User: The target is a flavin reductase from an unclassified Micromonospora, possibly just one domain of it: MEPHRPLKPLWVCAGCGDPWPCAVARLLLRARHETDRVRLYVLLTAVFAQAARDLYTLNPYDTPRPHALFARFVDWSDPRFR
The starting binder is an antibody Fv: VH: QVQLQQSDAELVKPGASVKISCKASGYNFTDDAIHWAKQKPEQGLEWIGYINPFNGKTKYNEKFKGKATLTADKSSSTAYMQLNSLTSEDSAVYFCKRRIVDHWGQGTTLTVSS VL: DIQMTQSPASLSVSVGETVTITCRASENIYSYLAWYQQKQGKSPQLLVYAASILADGVPSRFSGSGSGTQYSLKINSLQSEDFGSYYCQHFFNHPFTFGGGTRLEIK

Backbone model:
């Protein structure tokens, strides 16, 4: 079982309950992709799309704004920021 | 088989401190957070907080800041909760649990008696 | 803090009856809700998460529903092993508060 994985369709960290990716999940993901940060960025864009679908299905009338959700899932992994 | 083994029941005097242990087995201890909850004799449950053994980070319910201190020892795979300045209001069963919705320890009964 | 108001506080019912327990949150929790069963002298056990998803191994006579601030746990065709206490808990933000509980007793 992957540590600090998302609890779907809620997308909180299954371990701590913080919004996924939690602080530890971010560290582990960065470490796993240390030599390929662009690949991580692309992967998280796909994960963002899945999370957006899940959260919409769960709450069609109260979904997070797409820009805010993208920032949560993807922006922290931007390869331009080391 | 994931198991969380908590320390034995405690009977303590008001004003004292107690440290409840939660020994984890059946998984890698640093992989998941350990949460703590309080259950009063009236069967109310309260979330106390969590500790992430990976980095020692904690989050507390504001109600329990100053009352509870959460620590973890990676070498023994054991989480601890220390309760300070005990009063009769602290008499309860205390649970540790792995993750937000997963395995619970068996509970530790704390009785604070004058 | 988000308050969870659970009702009824206790309920006396017979085997075979259908029971509904409710939880009301003081603000929207967006289906970030779990239901637990606790039998006398035991630790709580997960029944439902995400308001409506049954945990593994939970009998299909249990079901969760609701959205926004109002959520329900339904137990169809009660069995003798279903008596005990039931709690809701939200996971939307800290602190992760519980409802006050419902004690389900045999009539």
């Amino acid at each position: 079982m992957e540590p600090h994985r998302p609890l779907k369709p809620l997308w909180v960290c299954a371990g701590c309950g913080d919004p996924w990716p939690c602080a530890v999940a971010r560290l582990l993901l960065r470490a796993r992709h240390e030599t390929d940060r662009v690949r991580l960025y692309v992967l998280l864009t796909a994960v963002f799309a899945q999370a957006a679908r899940d959260l919409y299905t769960l709450n069609p009338y109260d979904t997070p704004r797409p820009h805010a959700l993208f920032a949560r899932f993807v922006d922290w992994s931007d390869p331009r920021f080391r | 088989q994931v198991q969380l083994q908590q320390s034995d029941a405690e009977l303590v005097k008001p004003g004292a401190s107690v440290k409840i242990s939660c020994k984890a087995s059946g998984y890698n201890f640093t992989d998941d957070a350990i949460h703590w909850a309080k259950q009063k004799p009236e069967q109310g449950l309260e979330w106390i907080g969590y500790i992430n053994p990976f980095n020692g980070k904690t989050k507390y319910n504001e109600k329990f800041k100053g009352k509870a201190t959460l620590t973890a020892d990676k070498s023994s795979s054991t989480a601890y909760m220390q309760l300070n300045s005990l009063t009769s209001e602290d008499s309860a069963v205390y649970f540790c649990k792995r993750r937000i919705v997963d395995h619970w320890g068996q509970g530790t009964t704390l009785t604070v008696s004058s | 803090d988000i308050q969870m108001t659970q009702s009824p506080a206790s309920l006396s019912v017979s085997v075979g009856e259908t029971v509904t327990i409710t939880c009301r949150a003081s603000e929207n929790i967006y289906s970030y809700l779990a239901w637990y069963q606790q039998k006398q002298g035991k630790s709580p056990q997960l029944l439902v998460y995400a308001a409506s998803i049954l945990a593994d191994g939970v009998p299909s006579r249990f079901s969760g529903s609701g959205s926004g601030t109002q959520y329900s746990l339904k137990i169809n065709s009660l069995q003798s092993e279903d008596f005990g206490s039931y709690y809701c808990q939200h996971f939307f933000n800290h602190p992760f508060t519980f409802g006050g509980g419902t004690r389900l007793e045999i009539k």
How does it sit?

Model: Every structure and effect here is a prediction, with no measurements behind it. Numbering is sequential along the heavy chain (HC) and light chain (LC), and residues without a chain label belong to the target.

The HC gathers around the target's A14 to D18 loop. HC H35 and I100 hydrogen-bond to its backbone, while HC Y50, HC K59 and LC H94 engage D18. The LC lies along target L7 to V12 and reaches L58, N59 and D62.

User: HC R99 rests on target A14 and G15. LC Y32 hydrogen-bonds to the L10 backbone and packs against L10 and V12. Tell me if HC R99->S + LC Y32->P compromises binding.

Model: Yes, predicted binding is severely compromised, and the mutant has no reliable placement. Both substitutions remove large contacting side chains, so this pair cannot show which is responsible.

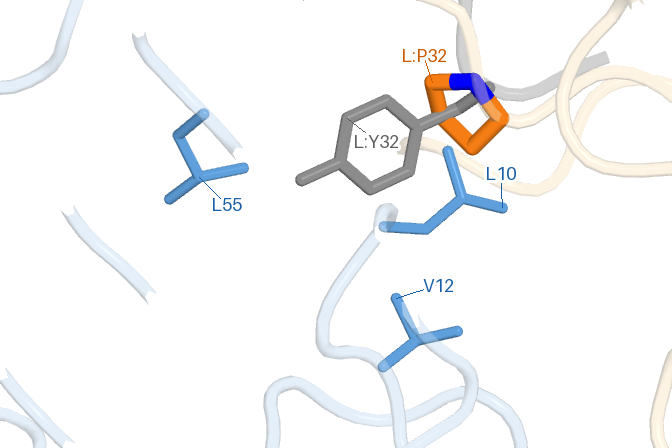
LC Y32->P overlaid on the earlier pose near target L10, V12 and L55, with the old side chain gray, the new one orange and target residues blue. In every panel, a dashed line is a polar contact in that particular model; a bond that most other predictions lack is treated as absent in the text.

User: HC I100 touches target L7, C16 and G17, and pairs its backbone with A14 and G15. Should HC I100->V + LC Y32->H be considered a gain-of-binding variant?

Model: No, it is predicted to be neutral, so the start remains the working design. HC V100 keeps the backbone bonds and contacts A14 and G17. LC H32 retains only packing on L10, and LC S31 loses L58. Tyrosine's hydrogen bond appears dispensable in this combination.

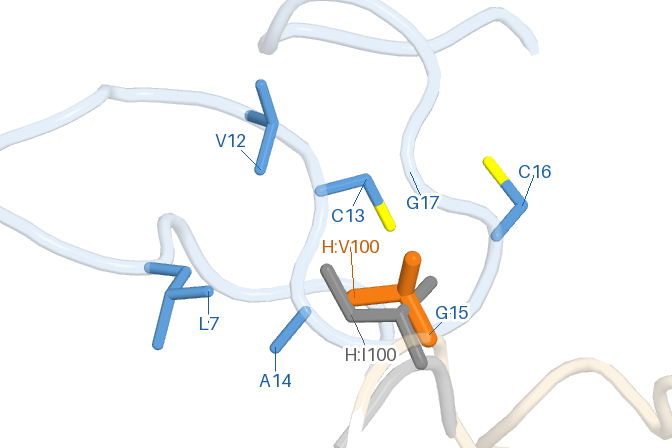
HC I100->V beside target L7 and V12 to G17.

User: Does LC Y32->P alone, removing the ring from target L10 and V12, hurt binding?

Model: Yes, it hurts badly in the prediction, leaving no dependable pose. This substitution is enough by itself, probably because proline cannot cover that surface and also constrains CDR-L1.

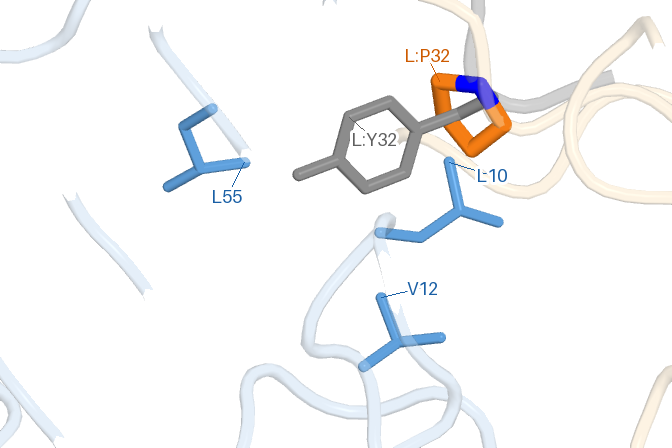
LC Y32->P overlaid on the earlier pose, with target L10, V12 and L55.

User: LC N28 only grazes target D62. Is LC N28->E + LC Y32->F expected to enhance or reduce affinity?

Model: It is expected to reduce it, and the pose is uncertain. Phenylalanine lacks tyrosine's hydroxyl, and glutamate brings negative charge near D62. Either could contribute.

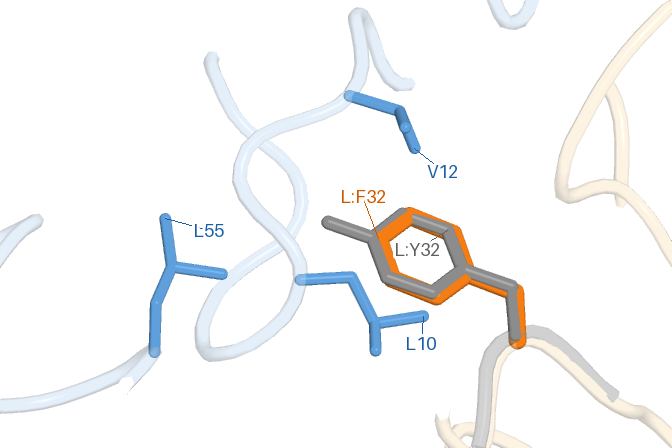
LC Y32->F near target L10, V12 and L55.

User: Could LC Y32->R, at that same L10 and V12 contact, cost the binder some grip?

Model: Yes, the modelled grip loosens sharply, with no convincing pose. Arginine can donate hydrogen bonds, but a flexible, charged chain likely suits this hydrophobic patch poorly.

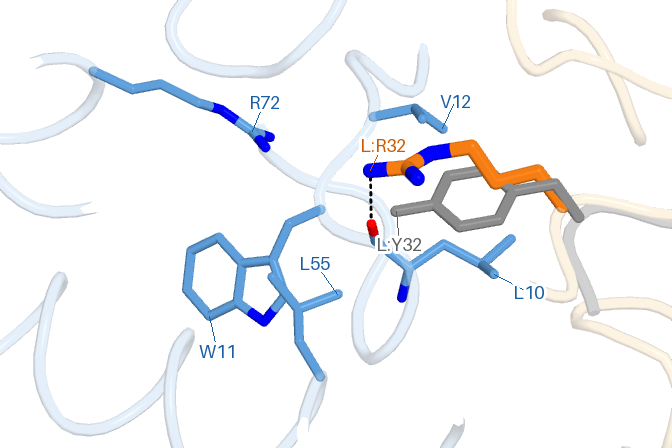
LC Y32->R with target L10, W11, V12, L55 and R72.

User: LC Y49, a framework residue, lies against target L7. Tell me if LC Y49->K compromises binding.

Model: Yes, heavily, according to the prediction, and no pose is trustworthy. Lysine presumably deprives L7 of an aromatic face while adding positive charge near target K8.

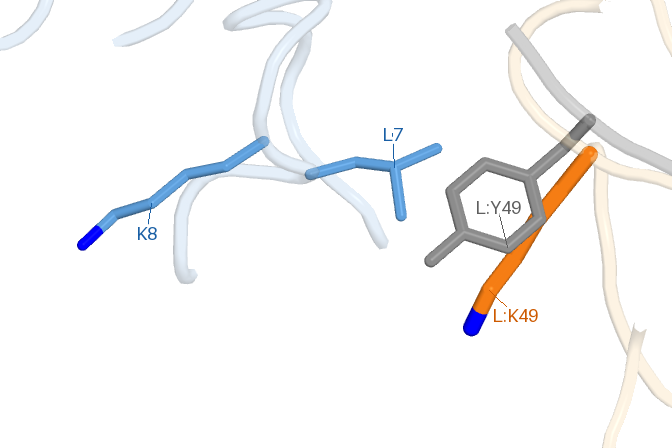
LC Y49->K overlaid on the earlier pose beside target L7 and K8.

User: HC K59 forms a salt bridge with target D18. Should HC K59->Y be considered a gain-of-binding variant?

Model: No, it loses much of its predicted binding and has no secure placement. The cause may be the missing charge, or a bulky ring crowding the groups around D18.

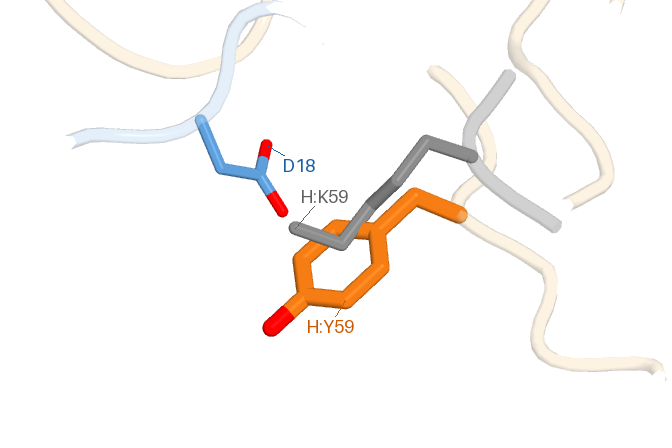
HC K59->Y next to target D18.

User: HC V101 just brushes target L7. LC Y30 contacts N59 and D62, with a backbone hydrogen bond to N59. Does HC V101->I + LC Y30->L hurt binding?

Model: No, it is predicted to help, and this mutant becomes the working design. HC I101 now packs against L7, while LC L30 preserves tyrosine's contacts, including the backbone bond. Isoleucine's extra carbon plausibly fills a gap, though neither substitution is tested alone.

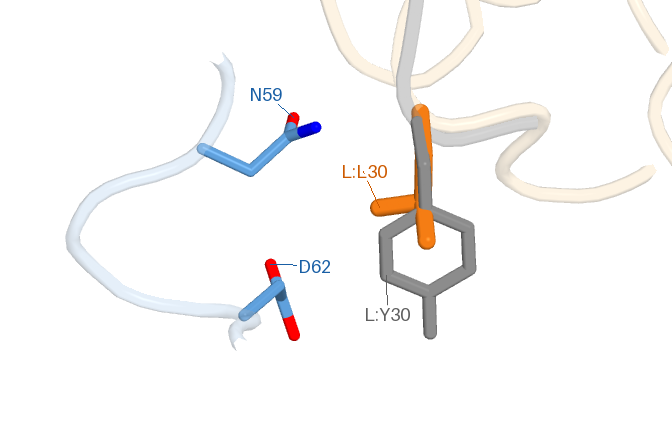
LC Y30->L with target N59 and D62.

User: LC F96 sits against target G17. Is LC F96->E expected to enhance or reduce affinity?

Model: It is expected to reduce it. LC E96 barely reaches C16, HC I100 loses L7 and its backbone bond to G15, and LC A50 loses P9. Gains elsewhere do not compensate: HC N52 bonds to H4, LC F91 meets L7, and HC K59 recovers a D18 salt bridge that the working design lacks. A ring probably covers the glycine better than a carboxylate can.

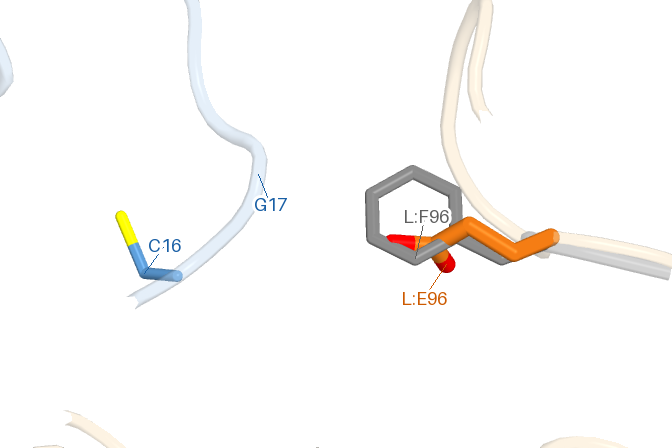
LC F96->E near target C16 and G17.

User: HC D32 lightly touches target H4 and G15. Could HC D32->E cost some grip?

Model: No, the computed grip stays about as before, and the substitution is not kept. The longer acid also skims E2 and P3 but forms nothing firm.

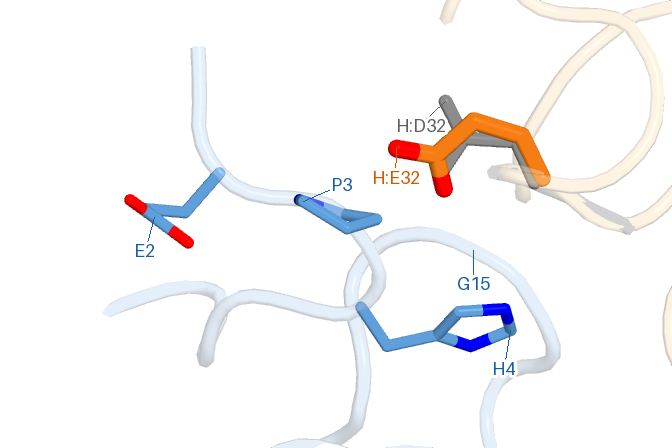
HC D32->E with target E2, P3, H4 and G15.

User: HC Y50 packs against target C16 and hydrogen-bonds to D18. Tell me if HC Y50->A compromises binding.

Model: Yes, the predicted loss is large, with no credible pose. Alanine supplies neither ring nor hydroxyl, so it likely forfeits both interactions.

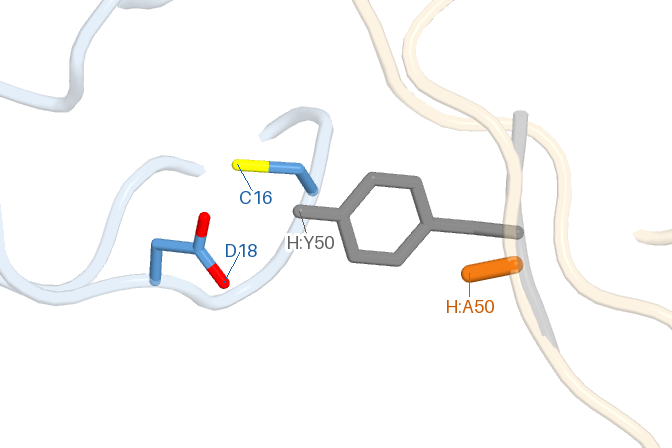
HC Y50->A overlaid on the earlier pose near target C16 and D18.

User: HC D31 touches target P3 and has a backbone hydrogen bond to H4. LC A50 nestles against P9 and L10. Should HC D31->T + LC A50->L be considered a gain-of-binding variant?

Model: No, predicted binding falls steeply and the placement is unresolved. Leucine may be too large for alanine's spot, but the threonine could also be responsible.

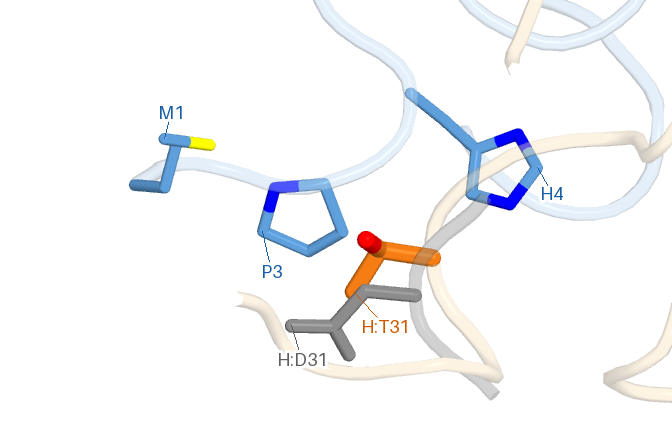
HC D31->T overlaid on the earlier pose, with target M1, P3 and H4.

User: LC F91 makes only glancing contact with target V12. Does LC F91->L hurt binding?

Model: No, it helps in the prediction and joins the working design. LC L91 lightly touches both L10 and V12. Such faint contacts do not really explain the gain, though a smaller hydrophobe might let its neighbors settle better.

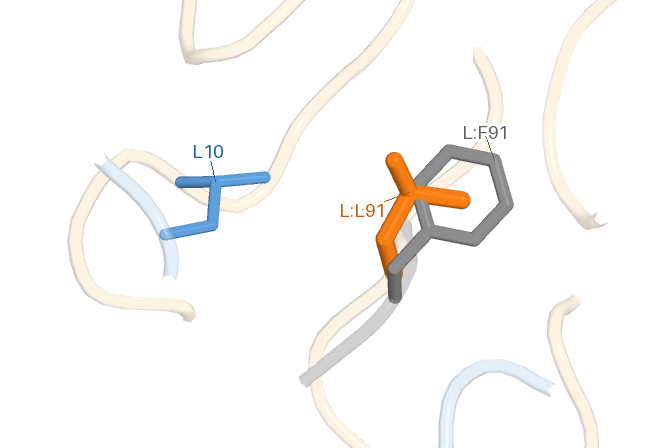
LC F91->L beside target L10.

User: LC Y32 still bonds to target L10 and covers L10 and V12. Is LC Y32->A expected to enhance or reduce affinity?

Model: It is expected to reduce it greatly. Alanine still touches L10 but loses V12 and the hydrogen bond. Since only the histidine-containing mutant holds level, this position seems to prefer an aromatic ring carrying a polar group.

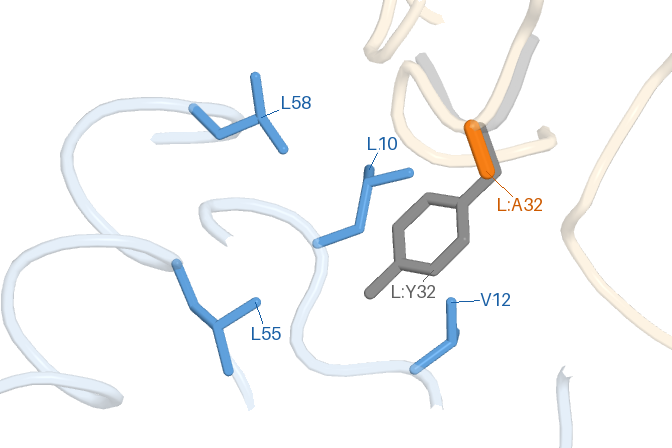
LC Y32->A with target L10, V12, L55 and L58.

User: HC D32 skims target H4 and G15, and LC S31 rests against L58. Could HC D32->Q + LC S31->T cost some grip?

Model: Yes, the modelled grip loosens. HC Q32 hydrogen-bonds to the E2 backbone and HC K59 regains its salt bridge, but LC T31 only grazes L10, L58 and N59. Poorer packing there may outweigh the new polar contacts, although the substitutions are not separated.

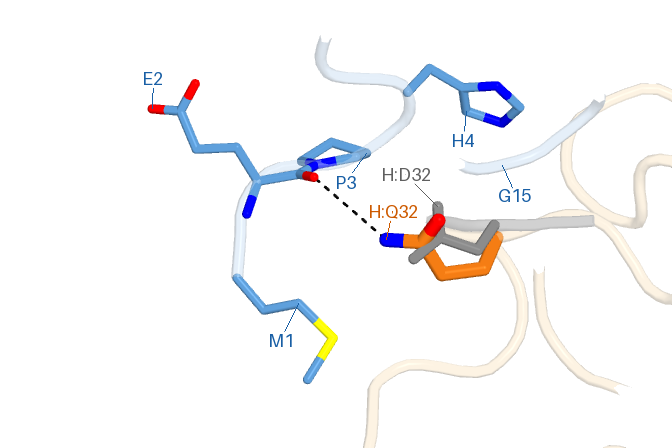
HC D32->Q near target M1 to H4 and G15.

User: HC N55 scarcely touches target V24, and LC Y49 lies against L7. Tell me if HC N55->L + LC Y49->W compromises binding.

Model: Yes, predicted binding is weaker. HC L55 packs against V24 and L27, and LC W49 keeps L7, so the contacts do not explain the decline. More hydrophobic contact is no guarantee of improvement.

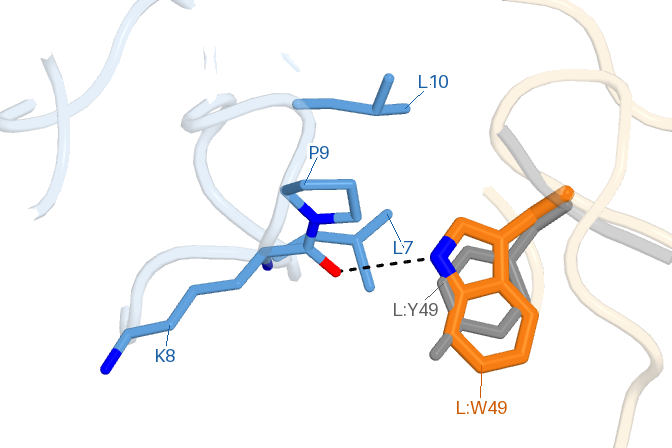
LC Y49->W with target L7, K8, P9 and L10.

User: HC F54 leans on target V24 and L28. Should HC F54->V be considered a gain-of-binding variant?

Model: Yes, it gains predicted binding and is kept. HC V54 holds V24 but gives up L28. The contacts offer no clear reason, but a compact side chain may fit this helix more easily.

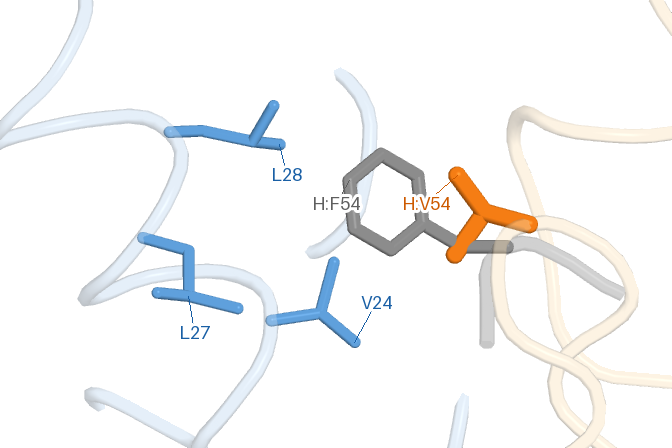
HC F54->V beside target V24, L27 and L28.

User: Which design comes out best?

Model: The one carrying HC F54->V + HC V101->I + LC Y30->L + LC F91->L. It is predicted to bind far better than the start, with a confidently modelled interface.
Its sequence is: VH: QVQLQQSDAELVKPGASVKISCKASGYNFTDDAIHWAKQKPEQGLEWIGYINPVNGKTKYNEKFKGKATLTADKSSSTAYMQLNSLTSEDSAVYFCKRRIIDHWGQGTTLTVSS VL: DIQMTQSPASLSVSVGETVTITCRASENILSYLAWYQQKQGKSPQLLVYAASILADGVPSRFSGSGSGTQYSLKINSLQSEDFGSYYCQHLFNHPFTFGGGTRLEIK

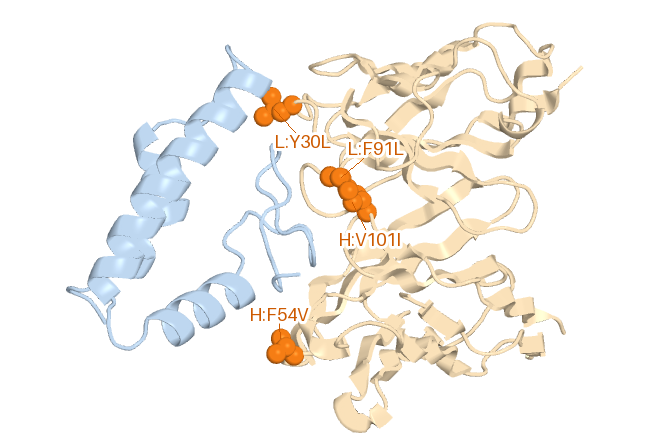
The whole final complex, with the target pale blue, the binder pale orange and the changed side chains as orange spheres.

User: What does this target want from a binder?

Model: The predictions favor enclosing its A14 to D18 loop, with hydrogen bonds to the backbone from HC H35 and I100, tyrosine at HC 50 for C16 and D18, and phenylalanine at LC 96 against G17. Along target L7 to V12, they favor tyrosines at LC 32 and 49, with a small residue like LC A50 between the ring contacts. Modest aliphatic side chains do well at HC 54 and LC 91 and, as a pair, at HC 101 and LC 30.

They argue against charged replacements at LC 32, 49 and 96, and against stripping the ring from LC 32 or HC 50. Tyrosine at HC 59 is also disfavored, even though the final model lacks the lysine's salt bridge. Extra contacts at the rim do not reliably improve predicted binding.